# Mutating a nanobody against an XRE family regulator

The target is an XRE family transcriptional regulator from Lactobacillales, possibly just one domain of it. The binder is a 113-residue nanobody.

Target sequence: MYADKDKIEWLLFESGKSLYEIQKKSGVAATTVADLAHKRSSIERMRFDNAAKLTKLADQLKEEATE

Starting nanobody: EVQLVESGGGVVQPGGSLRLSCVASRIDFSIILIAWYRQTPGNQRDWLATINSGGDTRYADSVKGRFTVSRDNAKNTVYLQMNSLRPEDTALYYCRDNTYGYWGQGTLVTVSS

Numbering is sequential along each chain, not by an antibody scheme. The target site comprises helical residues (Glu9, Leu12, Phe13, Glu14, Leu19, Tyr20, Ala37, His38) and loop residues (Ser15 to Ser18, Lys39).

All structures and binding effects here are computed, not measured. Each round mutates the incumbent, the best nanobody so far, and is compared with it.

## Round 1

With CDR1 leucine 33 mutated to phenylalanine, predicted affinity rises. Leu33 packs against target Leu19 and His38; the larger ring also reaches Phe13 and Ala37, probably filling this largely hydrophobic patch better. Binder Ile31 and Thr50 gain hydrogen bonds, though Trp47 and Arg96 lose some packing. Phe33 is carried forward.

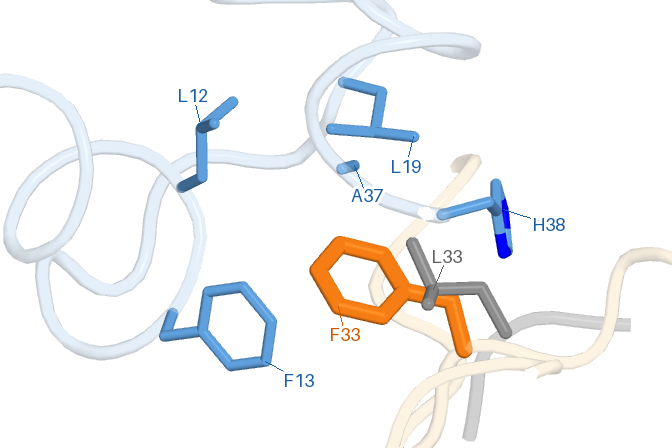
Leucine 33 to phenylalanine beside target Phe13, Leu19, Ala37 and His38, with the old side chain gray, the new one orange and target residues blue. Dashes in these pictures mark polar contacts in a single prediction; some don't hold up in repeat predictions, and the text doesn't count them.

## Round 2

Serine 53 goes to threonine, aspartate 56 to arginine, arginine 58 to tyrosine and glycine 101 to glutamate. The prediction is far worse than for the incumbent, which stays.

No reliable pose emerges, so only the old contacts can guide us. Binder Arg58 forms salt bridges with target Glu9 and Glu14, which tyrosine cannot do, and Arg56 would put a positive charge near target Lys39. Either could hurt, but neither is tested alone.

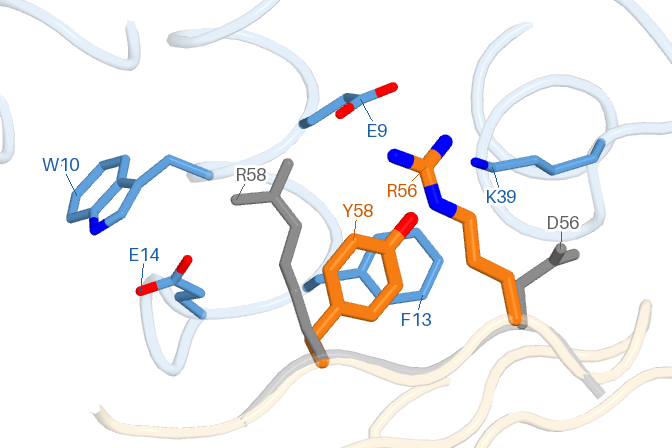
Arginine 58 to tyrosine and aspartate 56 to arginine, overlaid on the earlier pose near target Glu9, Phe13, Glu14 and Lys39.

## Round 3

For phenylalanine 33 to leucine with serine 53 to tyrosine, the computed verdict is weaker binding. Position 33 loses target Phe13, undoing a gain from round 1. In CDR2, Ser53 hydrogen-bonds to target His38 through both backbone and side chain, whereas the bulky tyrosine only grazes it. Both losses may contribute, and neither mutation is kept.

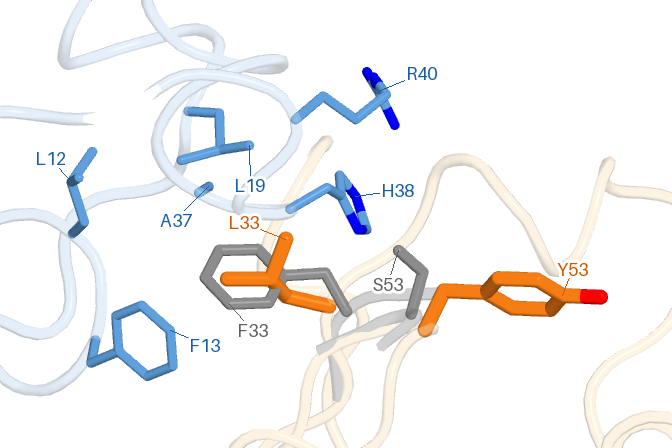
Phenylalanine 33 to leucine and serine 53 to tyrosine near target Phe13, Leu19, Ala37 and His38.

## Round 4

The variant with aspartate 56 to tyrosine and arginine 96 to histidine shows improved binding in the model. Tyr56, in CDR2, retains the aspartate's packing on target Lys39 and adds Phe13, a natural partner for an aromatic ring. His96, in CDR3, keeps the hydrogen bond to the target Gly16 backbone and also packs there.

Framework Tyr37 gains hydrogen bonds to the backbone of target Glu14 and Gly16, while a few contacts elsewhere lapse. Both mutations are carried forward, with the credit undivided.

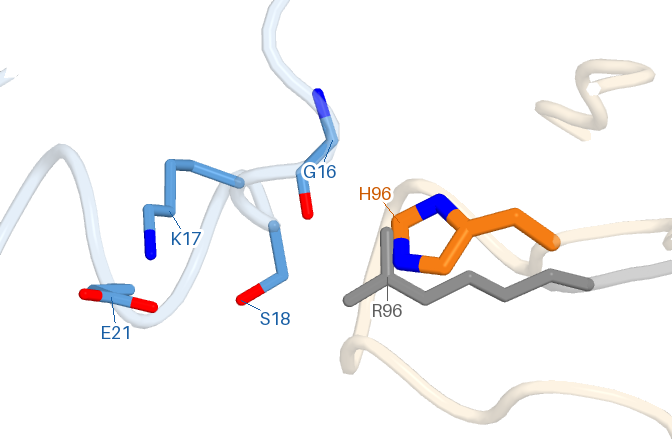
Arginine 96 to histidine beside target Gly16, Lys17 and Ser18.

## Round 5

Threonine 50 becomes glutamate, asparagine 98 becomes glycine and glycine 101 becomes threonine. Versus the incumbent, this is predicted to bind far worse, and it is dropped.

The model cannot place it confidently. Glutamate may crowd a charge into the spot where Thr50 hydrogen-bonds to the target Phe13 backbone. Glycine may loosen CDR3 where residue 98 pairs with the backbone of target Leu19.

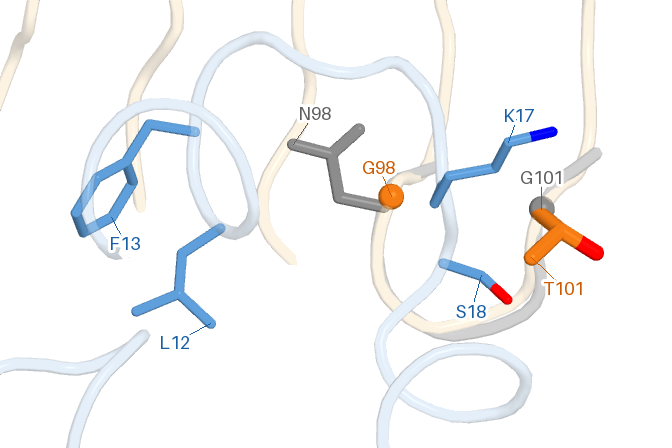
Asparagine 98 to glycine and glycine 101 to threonine, overlaid on the earlier pose near target Leu12, Phe13, Lys17 and Ser18.

## Round 6

A nanobody with phenylalanine 33 to valine, tyrosine 56 to phenylalanine and arginine 58 to histidine is expected to bind much less tightly than the incumbent. Short Val33 loses target Phe13 and Leu19 and only brushes Ala37 and His38. Phe56 keeps Lys39 but loses Phe13, and His58 keeps Phe13 but loses both salt bridges. Packing and charge pairing erode together, and the incumbent stands.

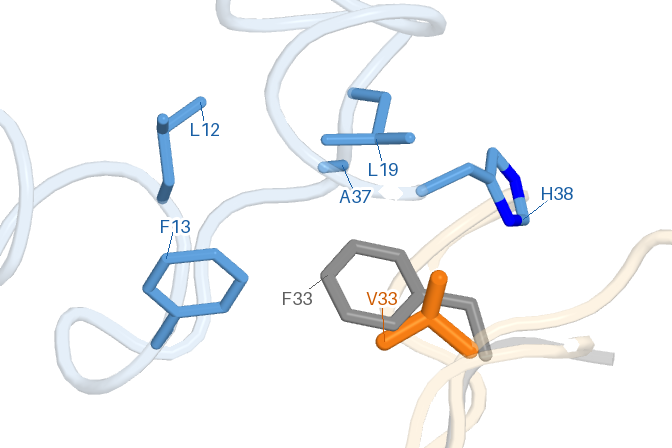
Phenylalanine 33 to valine among target Phe13, Leu19, Ala37 and His38.

## Round 7

For aspartate 28 to threonine, isoleucine 31 to leucine and isoleucine 32 to glutamate, all in CDR1, predicted affinity goes up. These positions at most skim target His38, before or after. Elsewhere, binder Thr50 regains packing on target Phe13 and Tyr37 loses packing on Gly16. The contacts do not explain the gain, but all three mutations are carried forward.

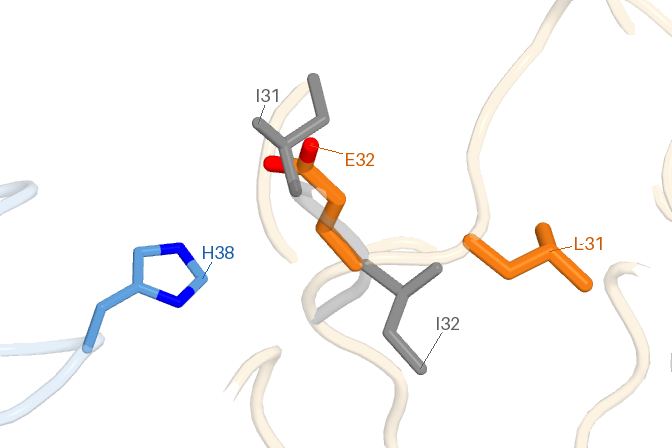
Isoleucine 32 to glutamate and isoleucine 31 to leucine near target His38.

## Round 8

Serine 53 goes to alanine, tyrosine 56 to valine, asparagine 98 to threonine and tyrosine 100 to phenylalanine. With the incumbent as reference, the prediction is much poorer, and the set is discarded.

There is no trustworthy pose to inspect. Alanine lacks the hydroxyl that Ser53 offers target His38, and valine is probably too short to span target Phe13 and Lys39 as Tyr56 does.

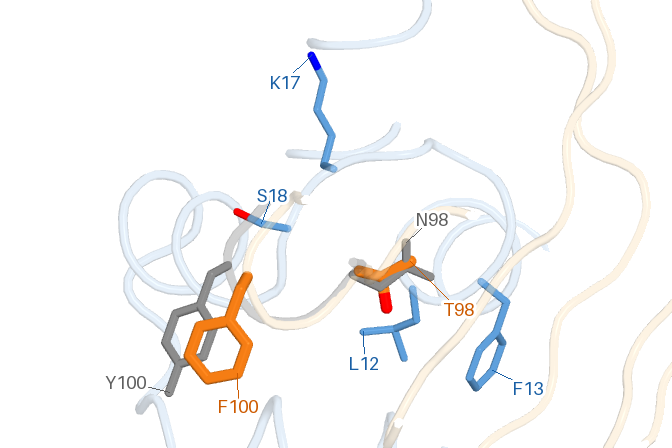
Asparagine 98 to threonine and tyrosine 100 to phenylalanine near target Leu12, Phe13, Lys17 and Ser18.

## Round 9

The modelled verdict on phenylalanine 33 to leucine plus tyrosine 56 to aspartate is that binding worsens. Leu33 holds only target Leu19, and Asp56 only Lys39. Both positions thus let go of target Phe13, and new packing on it by framework Trp47 apparently does not compensate. The incumbent remains.

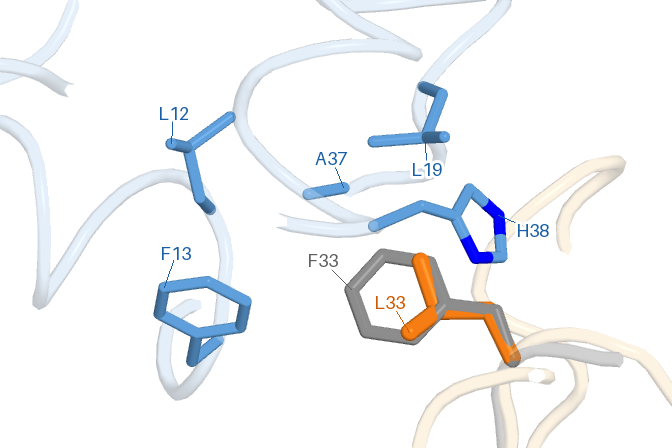
Phenylalanine 33 to leucine beside target Phe13, Leu19, Ala37 and His38.

## Round 10

Mutating tyrosine 56 to tryptophan, arginine 58 to serine and glycine 101 to threonine gives sharply reduced predicted binding, with no dependable pose. Serine cannot replace the salt bridges from Arg58 to target Glu9 and Glu14, and tryptophan may not fit between Phe13 and Lys39. Every variant lacking Arg58 so far fares badly, though always alongside other mutations. This one is dropped too.

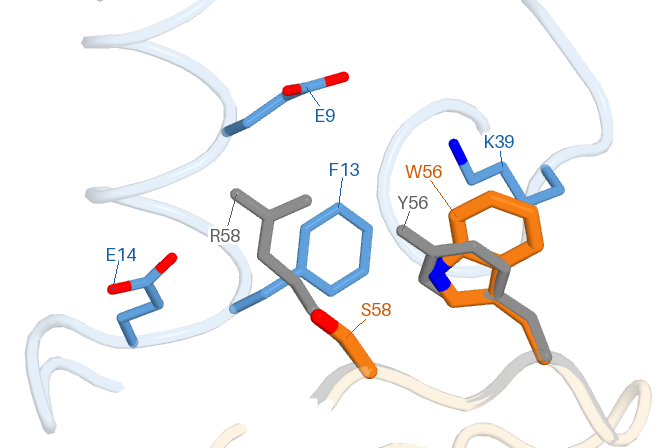
Arginine 58 to serine and tyrosine 56 to tryptophan, overlaid on the earlier pose near target Glu9, Phe13, Glu14 and Lys39.

## Round 11

Glutamate 32, phenylalanine 33 and asparagine 98 each become leucine, and tyrosine 100 becomes valine. Versus the incumbent, this variant is predicted to bind better.

Leu98 keeps the backbone pairing with target Leu19 and adds packing on Phe13 and Gly16. Val100 makes a backbone hydrogen bond to target Ser18, which the tyrosine hardly touches. Meanwhile, Leu32 remains peripheral, Leu33 shrinks back to target Leu19 alone, and Ser53 loses its backbone bond to His38.

Leu98 may supply the Phe13 contact that position 33 gives up, which would explain why Leu33 is now tolerated. All four mutations are carried forward.

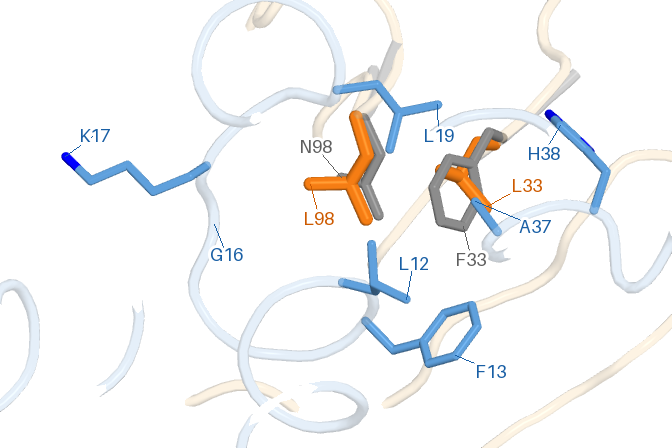
Asparagine 98 to leucine and phenylalanine 33 to leucine around target Phe13, Gly16, Leu19 and His38.

## Round 12

With asparagine 52 to alanine, tyrosine 56 to serine and threonine 99 to valine, the nanobody is expected to bind far less tightly and has no convincing pose. Alanine cannot reproduce the hydrogen bond from Asn52 to the target Ala37 backbone, and serine removes the ring that packs on Phe13 and Lys39. Thr99 bonds through its backbone, so the valine's role is less clear. The incumbent holds.

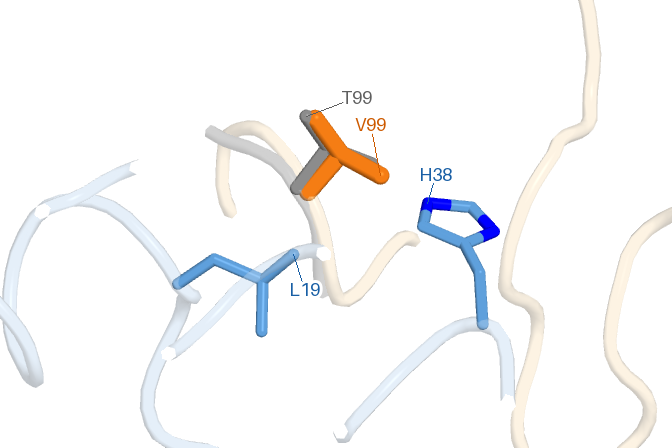
Threonine 99 to valine near target Leu19 and His38.

## Round 13

For valine 100 to proline alone, predicted affinity falls steeply. Proline has no backbone NH, and the hydrogen bond to target Ser18 disappears, as does packing of binder Arg58 on target Glu9. The rigid ring may also distort CDR3 beside residues 98 and 99, which pair with the target backbone. Val100 stays.

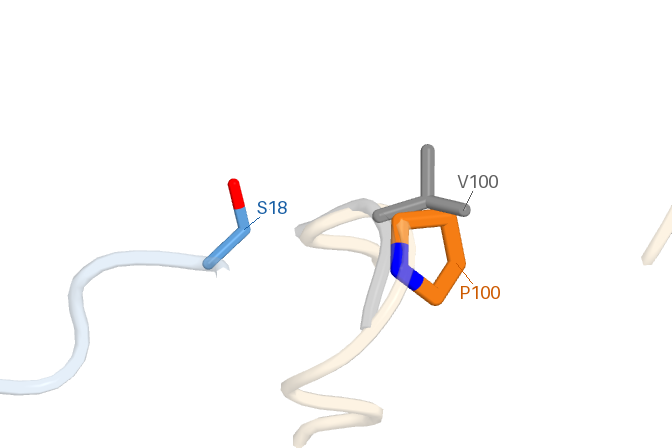
Valine 100 to proline beside target Ser18.

## Round 14

Leucine 33 to tyrosine with threonine 99 to valine is computed to be far worse than the incumbent. Yet Tyr33 adds packing on target Phe13, Ala37 and His38, plus a hydrogen bond to the Leu12 backbone. Val99 preserves the backbone bonds to target Leu19 and Tyr20, and the only loss is Arg58's packing on Glu9.

These contacts do not account for the result. Tyr33 might crowd Leu98, or the Thr99 hydroxyl might support its own loop. Neither mutation is kept.

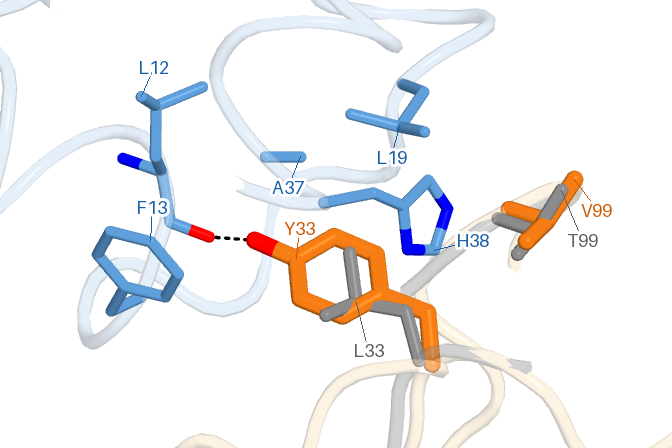
Leucine 33 to tyrosine and threonine 99 to valine near target Leu12, Phe13, Leu19 and His38.

## Round 15

Leucine 32 goes to isoleucine, tyrosine 56 to aspartate and leucine 98 to asparagine, and the predicted verdict is greatly weakened binding. Position 32 loses only a glancing touch on target His38. Asp56 and Asn98, however, both give up target Phe13, Asn98 also leaves Gly16, and Val100 loses its bond to Ser18. As in round 9, uncovering Phe13 is a plausible cause. The incumbent is retained.

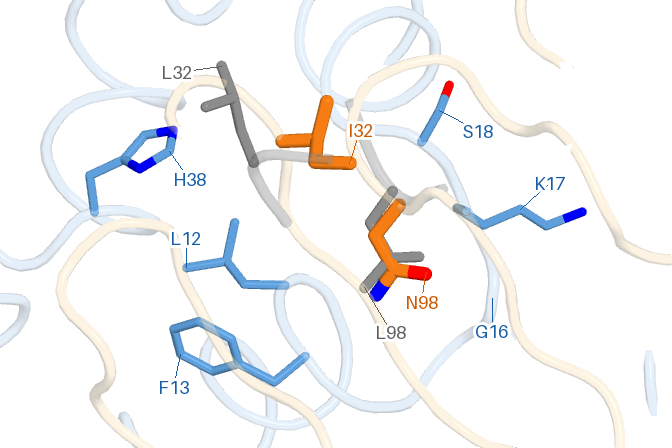
Leucine 98 to asparagine and leucine 32 to isoleucine near target Phe13, Gly16 and His38.

## Round 16

The valine 100 to lysine variant shows essentially unchanged predicted binding, so the incumbent stays. Lys100 loses the hydrogen bond to target Ser18 and barely meets that residue. The bond therefore seems dispensable, and proline's penalty in round 13 more likely reflects its constraint on the backbone.

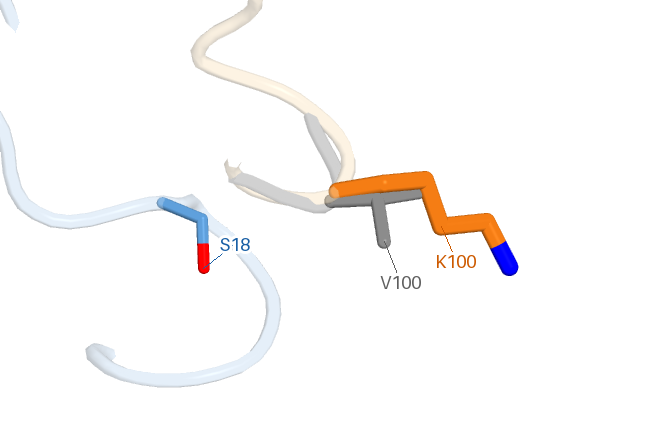
Valine 100 to lysine beside target Ser18.

## The resulting design

The best design is the one from round 11: EVQLVESGGGVVQPGGSLRLSCVASRITFSLLLIAWYRQTPGNQRDWLATINSGGYTRYADSVKGRFTVSRDNAKNTVYLQMNSLRPEDTALYYCHDLTVGYWGQGTLVTVSS

It differs from the start at Thr28, Leu31, Leu32, Tyr56, His96, Leu98 and Val100. It is predicted to bind far better, with a confidently modelled interface.

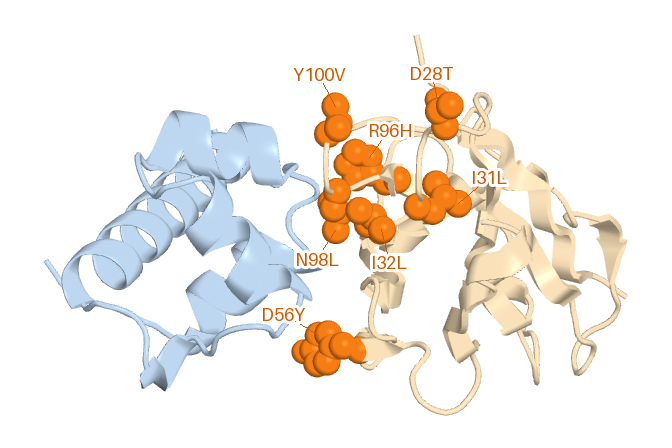
The final complex, with the target pale blue, the binder pale orange and side chains that differ from the start as orange spheres.

## What this target wants

The predictions favor surrounding target Phe13 with aromatic or hydrophobic side chains: tyrosine at binder position 56, which also reaches Lys39, and leucine at 98. At 33, phenylalanine is preferred in the starting context, while leucine serves alongside Leu98.

They also favor keeping the polar anchors, though none is tested alone. Binder Arg58 pairs with target Glu9 and Glu14, while Asn52 and the small Ser53 hydrogen-bond to Ala37 and His38 respectively. Binder Tyr37, Trp47, Thr50 and His96 bond to the target backbone at Phe13, Glu14 and Gly16, and the backbone of Leu98 and Thr99 pairs with target Leu19 and Tyr20.

The clearest thing to avoid is proline at 100, a position that accepts valine or lysine. Combinations that remove Arg58, shrink Tyr56, replace Ser53 or put valine at 99 also fare poorly in the predictions, and extra contacts alone do not ensure a better design.